An antibody Fv against a Rheinheimera DUF1488 family protein

We start with an antibody Fv, a heavy chain (HC) paired with a light chain (LC), modelled against a DUF1488 family protein from Rheinheimera.

Starting design: VH: EVQLVESGGGLVQPGGSLRLSCVASGLTVDYYEMSWVRQAPGKGLEWVSAIRRRTDNTYYSDSVKGRFTISRDSSMNTLYLQMDSLRVEDTAVYFCARMVERQSSSRPGFSEGVLYWGQGTLVTVSS VL: QSVVTQPPSVSAAPGQKVTISCSGGSFNIGSNTVSWYQQLPGTAPKLLIYDNNKRRSGIPDRFSGSKSGTSATLDITGLQTGDEADYYCGTRDDSSRSYVFGGGTKLTVL

Target: MINGITLTAQEALQQFSLPQLIGRKCVVVAQAYGNGSVDMVFGEIADPAACEIDEEKTAALFVEYQANDDWHIVDLEADAPLVLLEETA

Predicted complex (target, then binder):
Amino acid sequence: MINGITLTAQEALQQFSLPQLIGRKCVVVAQAYGNGSVDMVFGEIADPAACEIDEEKTAALFVEYQANDDWHIVDLEADAPLVLLEETA
Amino acid sequence: EVQLVESGGGLVQPGGSLRLSCVASGLTVDYYEMSWVRQAPGKGLEWVSAIRRRTDNTYYSDSVKGRFTISRDSSMNTLYLQMDSLRVEDTAVYFCARMVERQSSSRPGFSEGVLYWGQGTLVTVSS
Amino acid sequence: QSVVTQPPSVSAAPGQKVTISCSGGSFNIGSNTVSWYQQLPGTAPKLLIYDNNKRRSGIPDRFSGSKSGTSATLDITGLQTGDEADYYCGTRDDSSRSYVFGGGTKLTVL
């Protein structure tokens, strides 16, 4: 059974500690286009140490996903929405 | 602190081979996209090859495809560039590079760039 | 010859402003963000600007970047003699799933 919680990246950080979030599966917008369409992806919350440029916070959360045999990173700004998925057994 | 230290450069004849090494500290070469970038004397930067993050997918510029092989060894935390069938035009300083790749809903496209550079190692191909 | 072009040189006096352009196509600059690199004489390059206009930590705000369409620019204001270097833009090339640098621009501060 798959259920999810819709919240912003900032709300997720207010409700959960970062260690609780890392590895959690989620759905996010990876790309938005000028015509109003978006690419939604299934990914997992990443360790920010792997994603930050100068040890300075460049986004509120980071999400990793795999497409076309490559791994990608999506930056989530504080107000970016995500769906945190419940883990399945 | 991240450091990338290249070695293995030198003088070689056309048609010869060399293997470059890049020993990393402060990062794990398996996890990140790693590249080789070269610069011929008095010339600009040229991207040569990359190995993708978390996988062994490899990509090459047309100028080296079929002659150069990028690889890494997690136990040694080392990136390699095997260079075969060397030509005079391969003469350059070769830099090890740790890439960063991002997406975001707040702007279109991929953000990709070189975050950390090594000091470079000189390869001279001359008879 | 790089598919991403830059003027080969620019020059200005200390305290002045320069603009370095970077021109490409729809499958590189048009689709992806631009980074800028500074290479001081005899050194490895360093990243100045990423994501079109975001400065790396420690880069003064007199360096700024922008992108429009298939072109990008690096602006340097308040020029100092220490800014004399080669400058490169770089971006992802979607058609080959590779990276490409511009041809480079030598900045001379007179």

The Fv sits on an acidic surface. HC CDR-H2 faces target E64 and D70, CDR-H3 runs along the strand from target H72 to D75, and the LC meets the loop at target I53 and D54. Residues are numbered sequentially along each chain, not by an antibody scheme.

Nothing here has been assayed: every structure and every effect on binding is a model's prediction. We compare each design with the reference, meaning the best design so far.

Design 1. With HC R54->L + LC S57->T, predicted affinity decreases sharply. In the reference, HC R54 in CDR-H2 forms a salt bridge with target E64 and lies against target W71, while LC S57 hydrogen-bonds through its backbone to target D54. The variant cannot be placed reliably. Leucine has no charge to offer E64, a plausible cause, but we cannot separate the two mutations. Neither is kept.

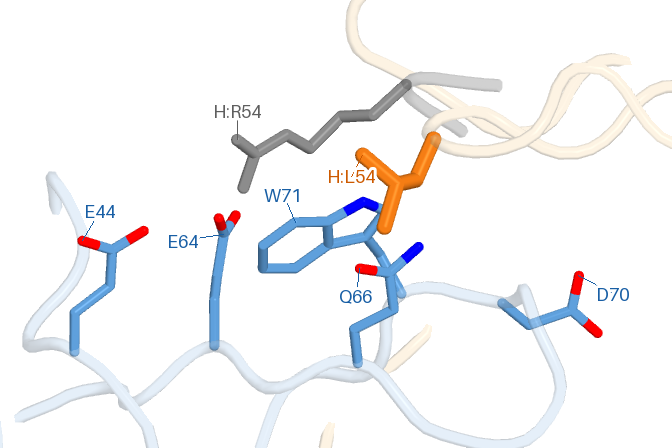
HC R54->L, overlaid on the reference pose near target E64 and W71, with the old side chain gray, the new one orange and target residues blue. Only one of the repeated predictions is pictured each time, with dashes for its possible hydrogen bonds; the text goes by what most predictions agree on, which may be fewer bonds.

Design 2. HC R102->Y + LC R56->S brings a large decrease in predicted affinity. HC R102 in CDR-H3 pairs with target D75 and hydrogen-bonds to target T58 and the C51 backbone. LC R56 in CDR-L2 pairs with target D54. With both arginines gone, the model finds no dependable binding position, perhaps because two acidic groups lose their partners at once. We keep the starting design.

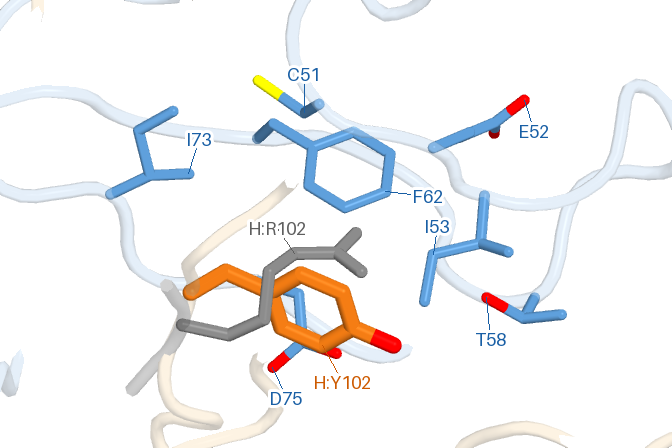
HC R102->Y among target C51, T58 and D75.

Design 3. HC L115->R leaves predicted affinity essentially unchanged. This CDR-H3 leucine rests against target I53, and arginine instead forms salt bridges with target D54 and E55. The new charge pairs may only repay the lost hydrophobic contact and the cost of shedding water. Leucine stays.

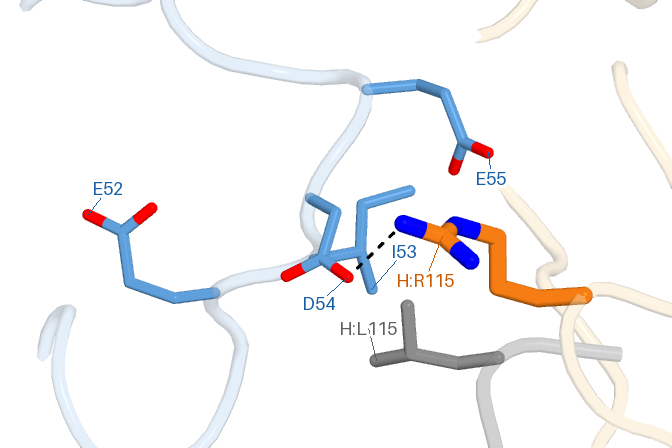
HC L115->R beside target I53, D54 and E55.

Design 4. For HC E101->W + LC Y50->I, predicted affinity decreases. HC E101 in CDR-H3 hydrogen-bonds to target H72; tryptophan still touches that histidine but loses the bond. In the LC framework, Y50 leans on target I53, whereas the shorter isoleucine makes no lasting contact. Either loss could matter, and both mutations are dropped.

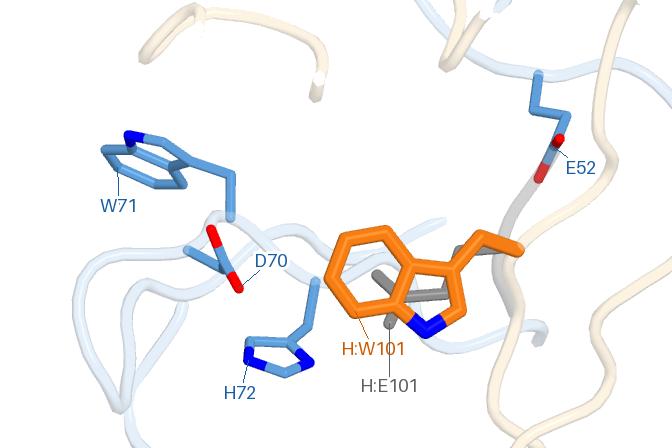
HC E101->W near target W71 and H72.

Design 5. HC F110->W increases predicted affinity. Both the old and new CDR-H3 rings lie against target H72, and HC R102 now also presses against target C51. The larger indole probably covers the histidine better, so the same partner can give a better fit. This becomes the reference.

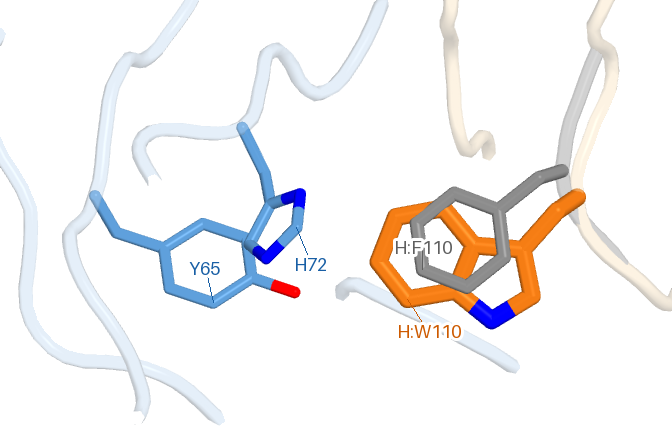
HC F110->W beside target Y65 and H72.

Design 6. Predicted affinity decreases with HC S106->G + HC L115->I, both in CDR-H3. HC S106 only grazes target E77, and glycine gives up even that. Isoleucine makes firmer contact with target I53 than leucine does in this reference. Elsewhere, HC S105 gains a backbone bond to target D75 but leaves target V29, and HC G109 loses its bond to target Q31. The loop seems to shift, possibly through glycine's flexibility, and we retain neither mutation.

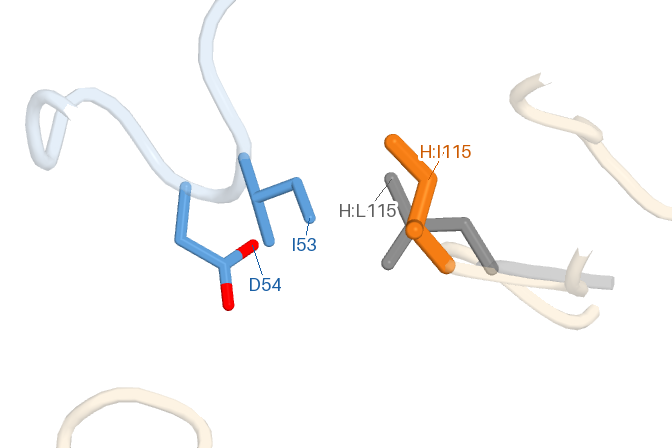
HC L115->I next to target I53 and D54.

Design 7. We change HC R52->Y, and predicted affinity decreases. The CDR-H2 arginine both touches target D70 and forms a salt bridge with it. Tyrosine preserves only the touch. HC T55 gains a bond to the target D69 backbone, but other contacts go, including the bond from HC Y31 to target E64. This single mutation suggests that D70 wants a positive partner, so arginine stays.

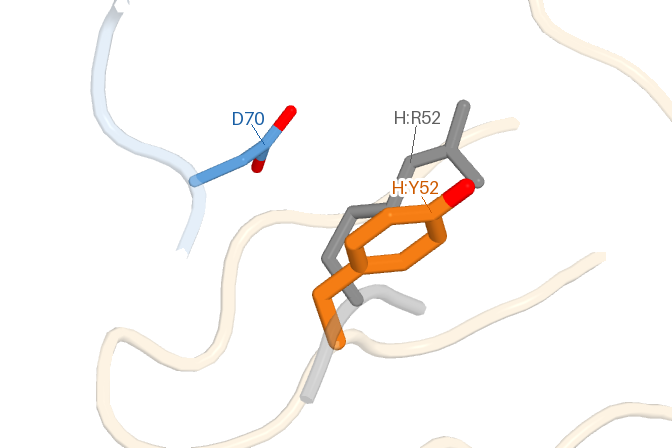
HC R52->Y facing target D70.

Design 8. HC R102->S + HC S104->Y decreases predicted affinity steeply. Serine at 102 still touches target I73 but loses the D75 salt bridge and the bonds to C51 and T58. Tyrosine at 104 turns a glancing CDR-H3 contact into a hydrogen bond with target D75, while LC R56 loses target D54. A neutral bond seems a poor substitute for arginine's network, although R102 has again changed alongside another residue. The reference stands.

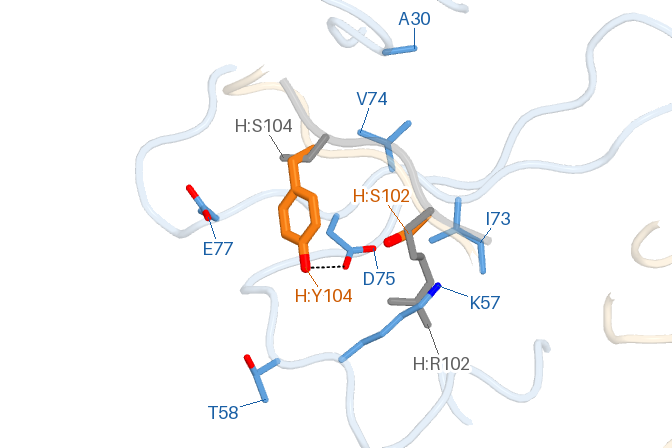
HC R102->S + HC S104->Y near target T58, I73 and D75.

Design 9. With HC S105->M + HC G113->Y in CDR-H3, predicted affinity increases. HC S105 touches only target V29, while methionine reaches V29, A80 and P81, a nonpolar patch suited to its flexible, greasy chain. Tyrosine at 113 just brushes target I53, where glycine had no steady contact. HC Y116 gains a bond to target D54 as the LC loses several contacts with that loop. Methionine looks the likelier contributor, but it is not tested alone, and both mutations enter the reference.

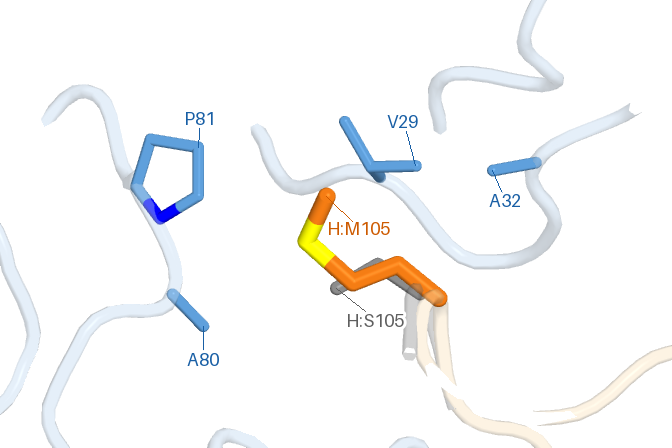
HC S105->M among target V29, A80 and P81.

Design 10. HC S104->L + HC G109->K produces a large decrease in predicted affinity. In the reference, HC S104 makes a backbone-to-backbone bond with target A30, and HC G109 sits lightly against target Q31. The variant has no trustworthy modelled position. Larger side chains may crowd this strand or distort CDR-H3, and we discard the pair.

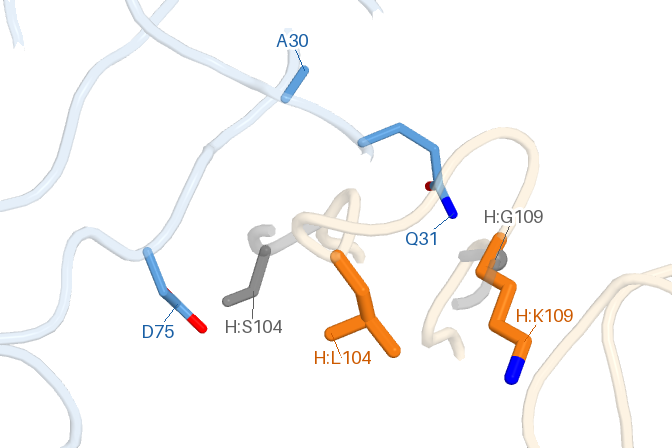
HC S104->L + HC G109->K, overlaid on the reference pose near target A30, Q31 and D75.

Design 11. After HC E112->L, predicted affinity holds steady. Neither side chain at this CDR-H3 position makes a persistent contact with the target. Removing a negative charge might seem helpful against an acidic protein, but this one is probably too far away to matter. Glutamate remains.

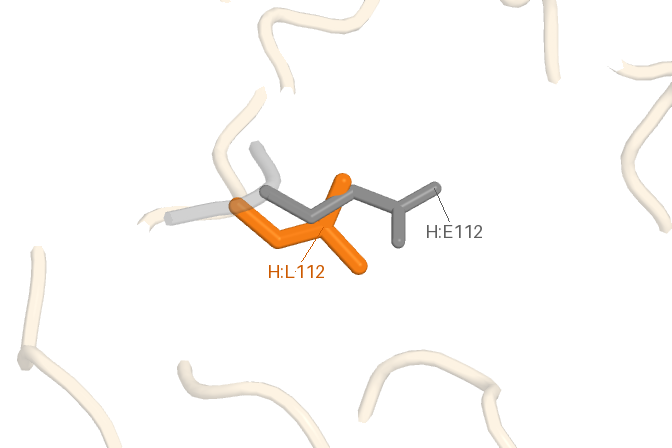
HC E112->L, with no target residue close enough to draw.

Design 12. HC V29->I + HC Y32->S increases predicted affinity. In CDR-H1, position 29 stays clear of the target before and after, and serine gives up the faint contact of HC Y32 with target A49 and A50. Farther off, LC Y50 gains a hydrogen bond to target E56. The local contacts do not explain the gain. Both mutations join the reference.

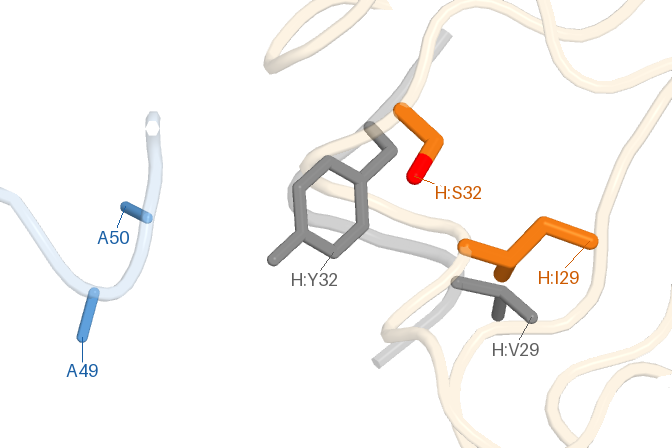
HC V29->I + HC Y32->S near target A49 and A50.

Design 13. LC S57->E makes no appreciable difference to predicted affinity. The CDR-L2 serine skims target E55 and E56, whereas glutamate has no stable contact, as we might expect between like charges. Meanwhile HC Y113 and LC Y50 pick up contacts with target E55. This edge of the interface appears tolerant, and we keep serine.

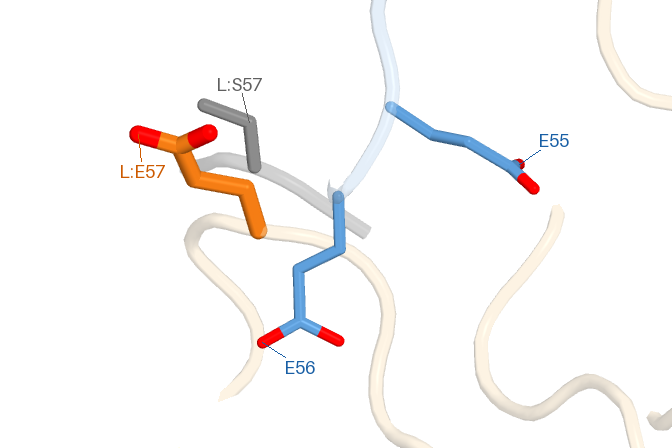
LC S57->E beside target E55 and E56.

Design 14. Predicted affinity decreases greatly with HC R53->Y + HC G109->P. Arginine in CDR-H2 pairs with target E64 and touches target I73. Tyrosine keeps I73 and adds W71 and a bond to the H72 backbone, but loses the salt bridge. Proline presses more closely on target Q31, while HC S104 and S106 lose their bonds to target E77, and S104 its bond to A30. The lost charge and a stiffened CDR-H3 could both contribute, so extra contact is no guarantee. Neither mutation survives.

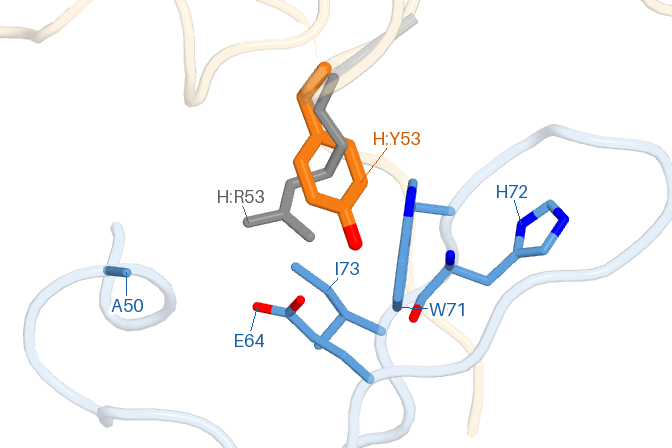
HC R53->Y among target E64, W71, H72 and I73.

Design 15. HC R53->S, on its own, decreases predicted affinity. Serine loses both the salt bridge to target E64 and the contact with target I73, and only just reaches target W71. A new salt bridge from HC R107 to target D75 does not make up the difference. Taken with the tyrosine variant, this suggests that position 53 needs positive charge as well as reach. We keep arginine.

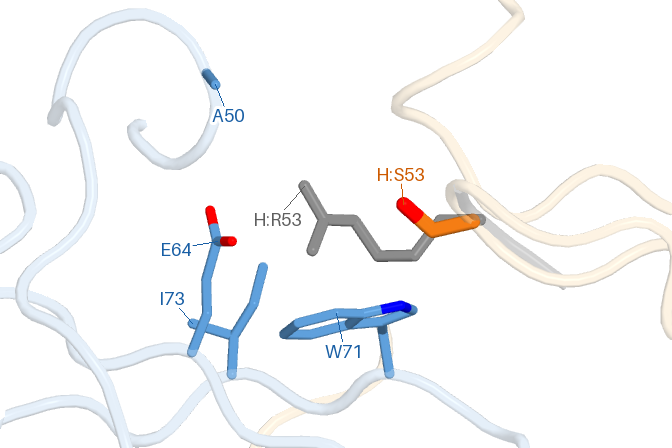
HC R53->S near target E64, W71 and I73.

Design 16. With HC T55->S, predicted affinity stays about level. Both CDR-H2 side chains lie at the fringe of target D69, D70 and W71, though HC Y59 loses a contact with D70. Threonine's extra methyl group apparently contributes little, and the reference is unchanged.

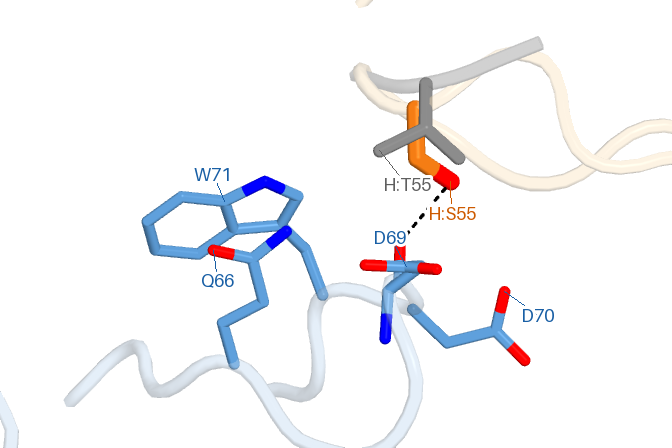
HC T55->S beside target D69, D70 and W71.

The best overall is design 12, which carries HC V29->I + Y32->S + S105->M + F110->W + G113->Y and the original LC. Its predicted affinity is far higher than at the start, and its interface is modelled with confidence.

Final design: VH: EVQLVESGGGLVQPGGSLRLSCVASGLTIDYSEMSWVRQAPGKGLEWVSAIRRRTDNTYYSDSVKGRFTISRDSSMNTLYLQMDSLRVEDTAVYFCARMVERQSMSRPGWSEYVLYWGQGTLVTVSS VL: QSVVTQPPSVSAAPGQKVTISCSGGSFNIGSNTVSWYQQLPGTAPKLLIYDNNKRRSGIPDRFSGSKSGTSATLDITGLQTGDEADYYCGTRDDSSRSYVFGGGTKLTVL

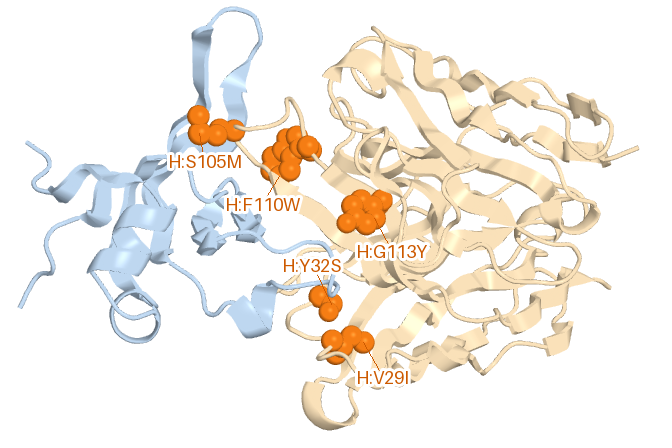
The final complex, with the target pale blue, the binder pale orange and the side chains that differ from the start as orange spheres.

So what does this target want? The predictions favor arginines facing its acidic residues: HC R52 at target D70, HC R53 and R54 at target E64, and HC R102 at target D75. Single mutations support R52 and R53, while the case for R54 and R102 rests on paired changes.

Along the target's strands, the favored CDR-H3 makes backbone bonds through HC Q103 and S104. It offers target H72 a hydrogen bond from HC E101 and a large aromatic ring at HC 110. A long nonpolar side chain at HC 105 appears to suit the patch of target V29, A80 and P81.

The predictions argue against trading those arginines for neutral residues, even ones that make new contacts. They also suggest keeping HC 104 small and HC 109 a glycine, though these only change in pairs. Extra salt bridges from HC 115 bring no predicted gain, and neither do the mutations tried alone at peripheral HC 55, HC 112 and LC 57.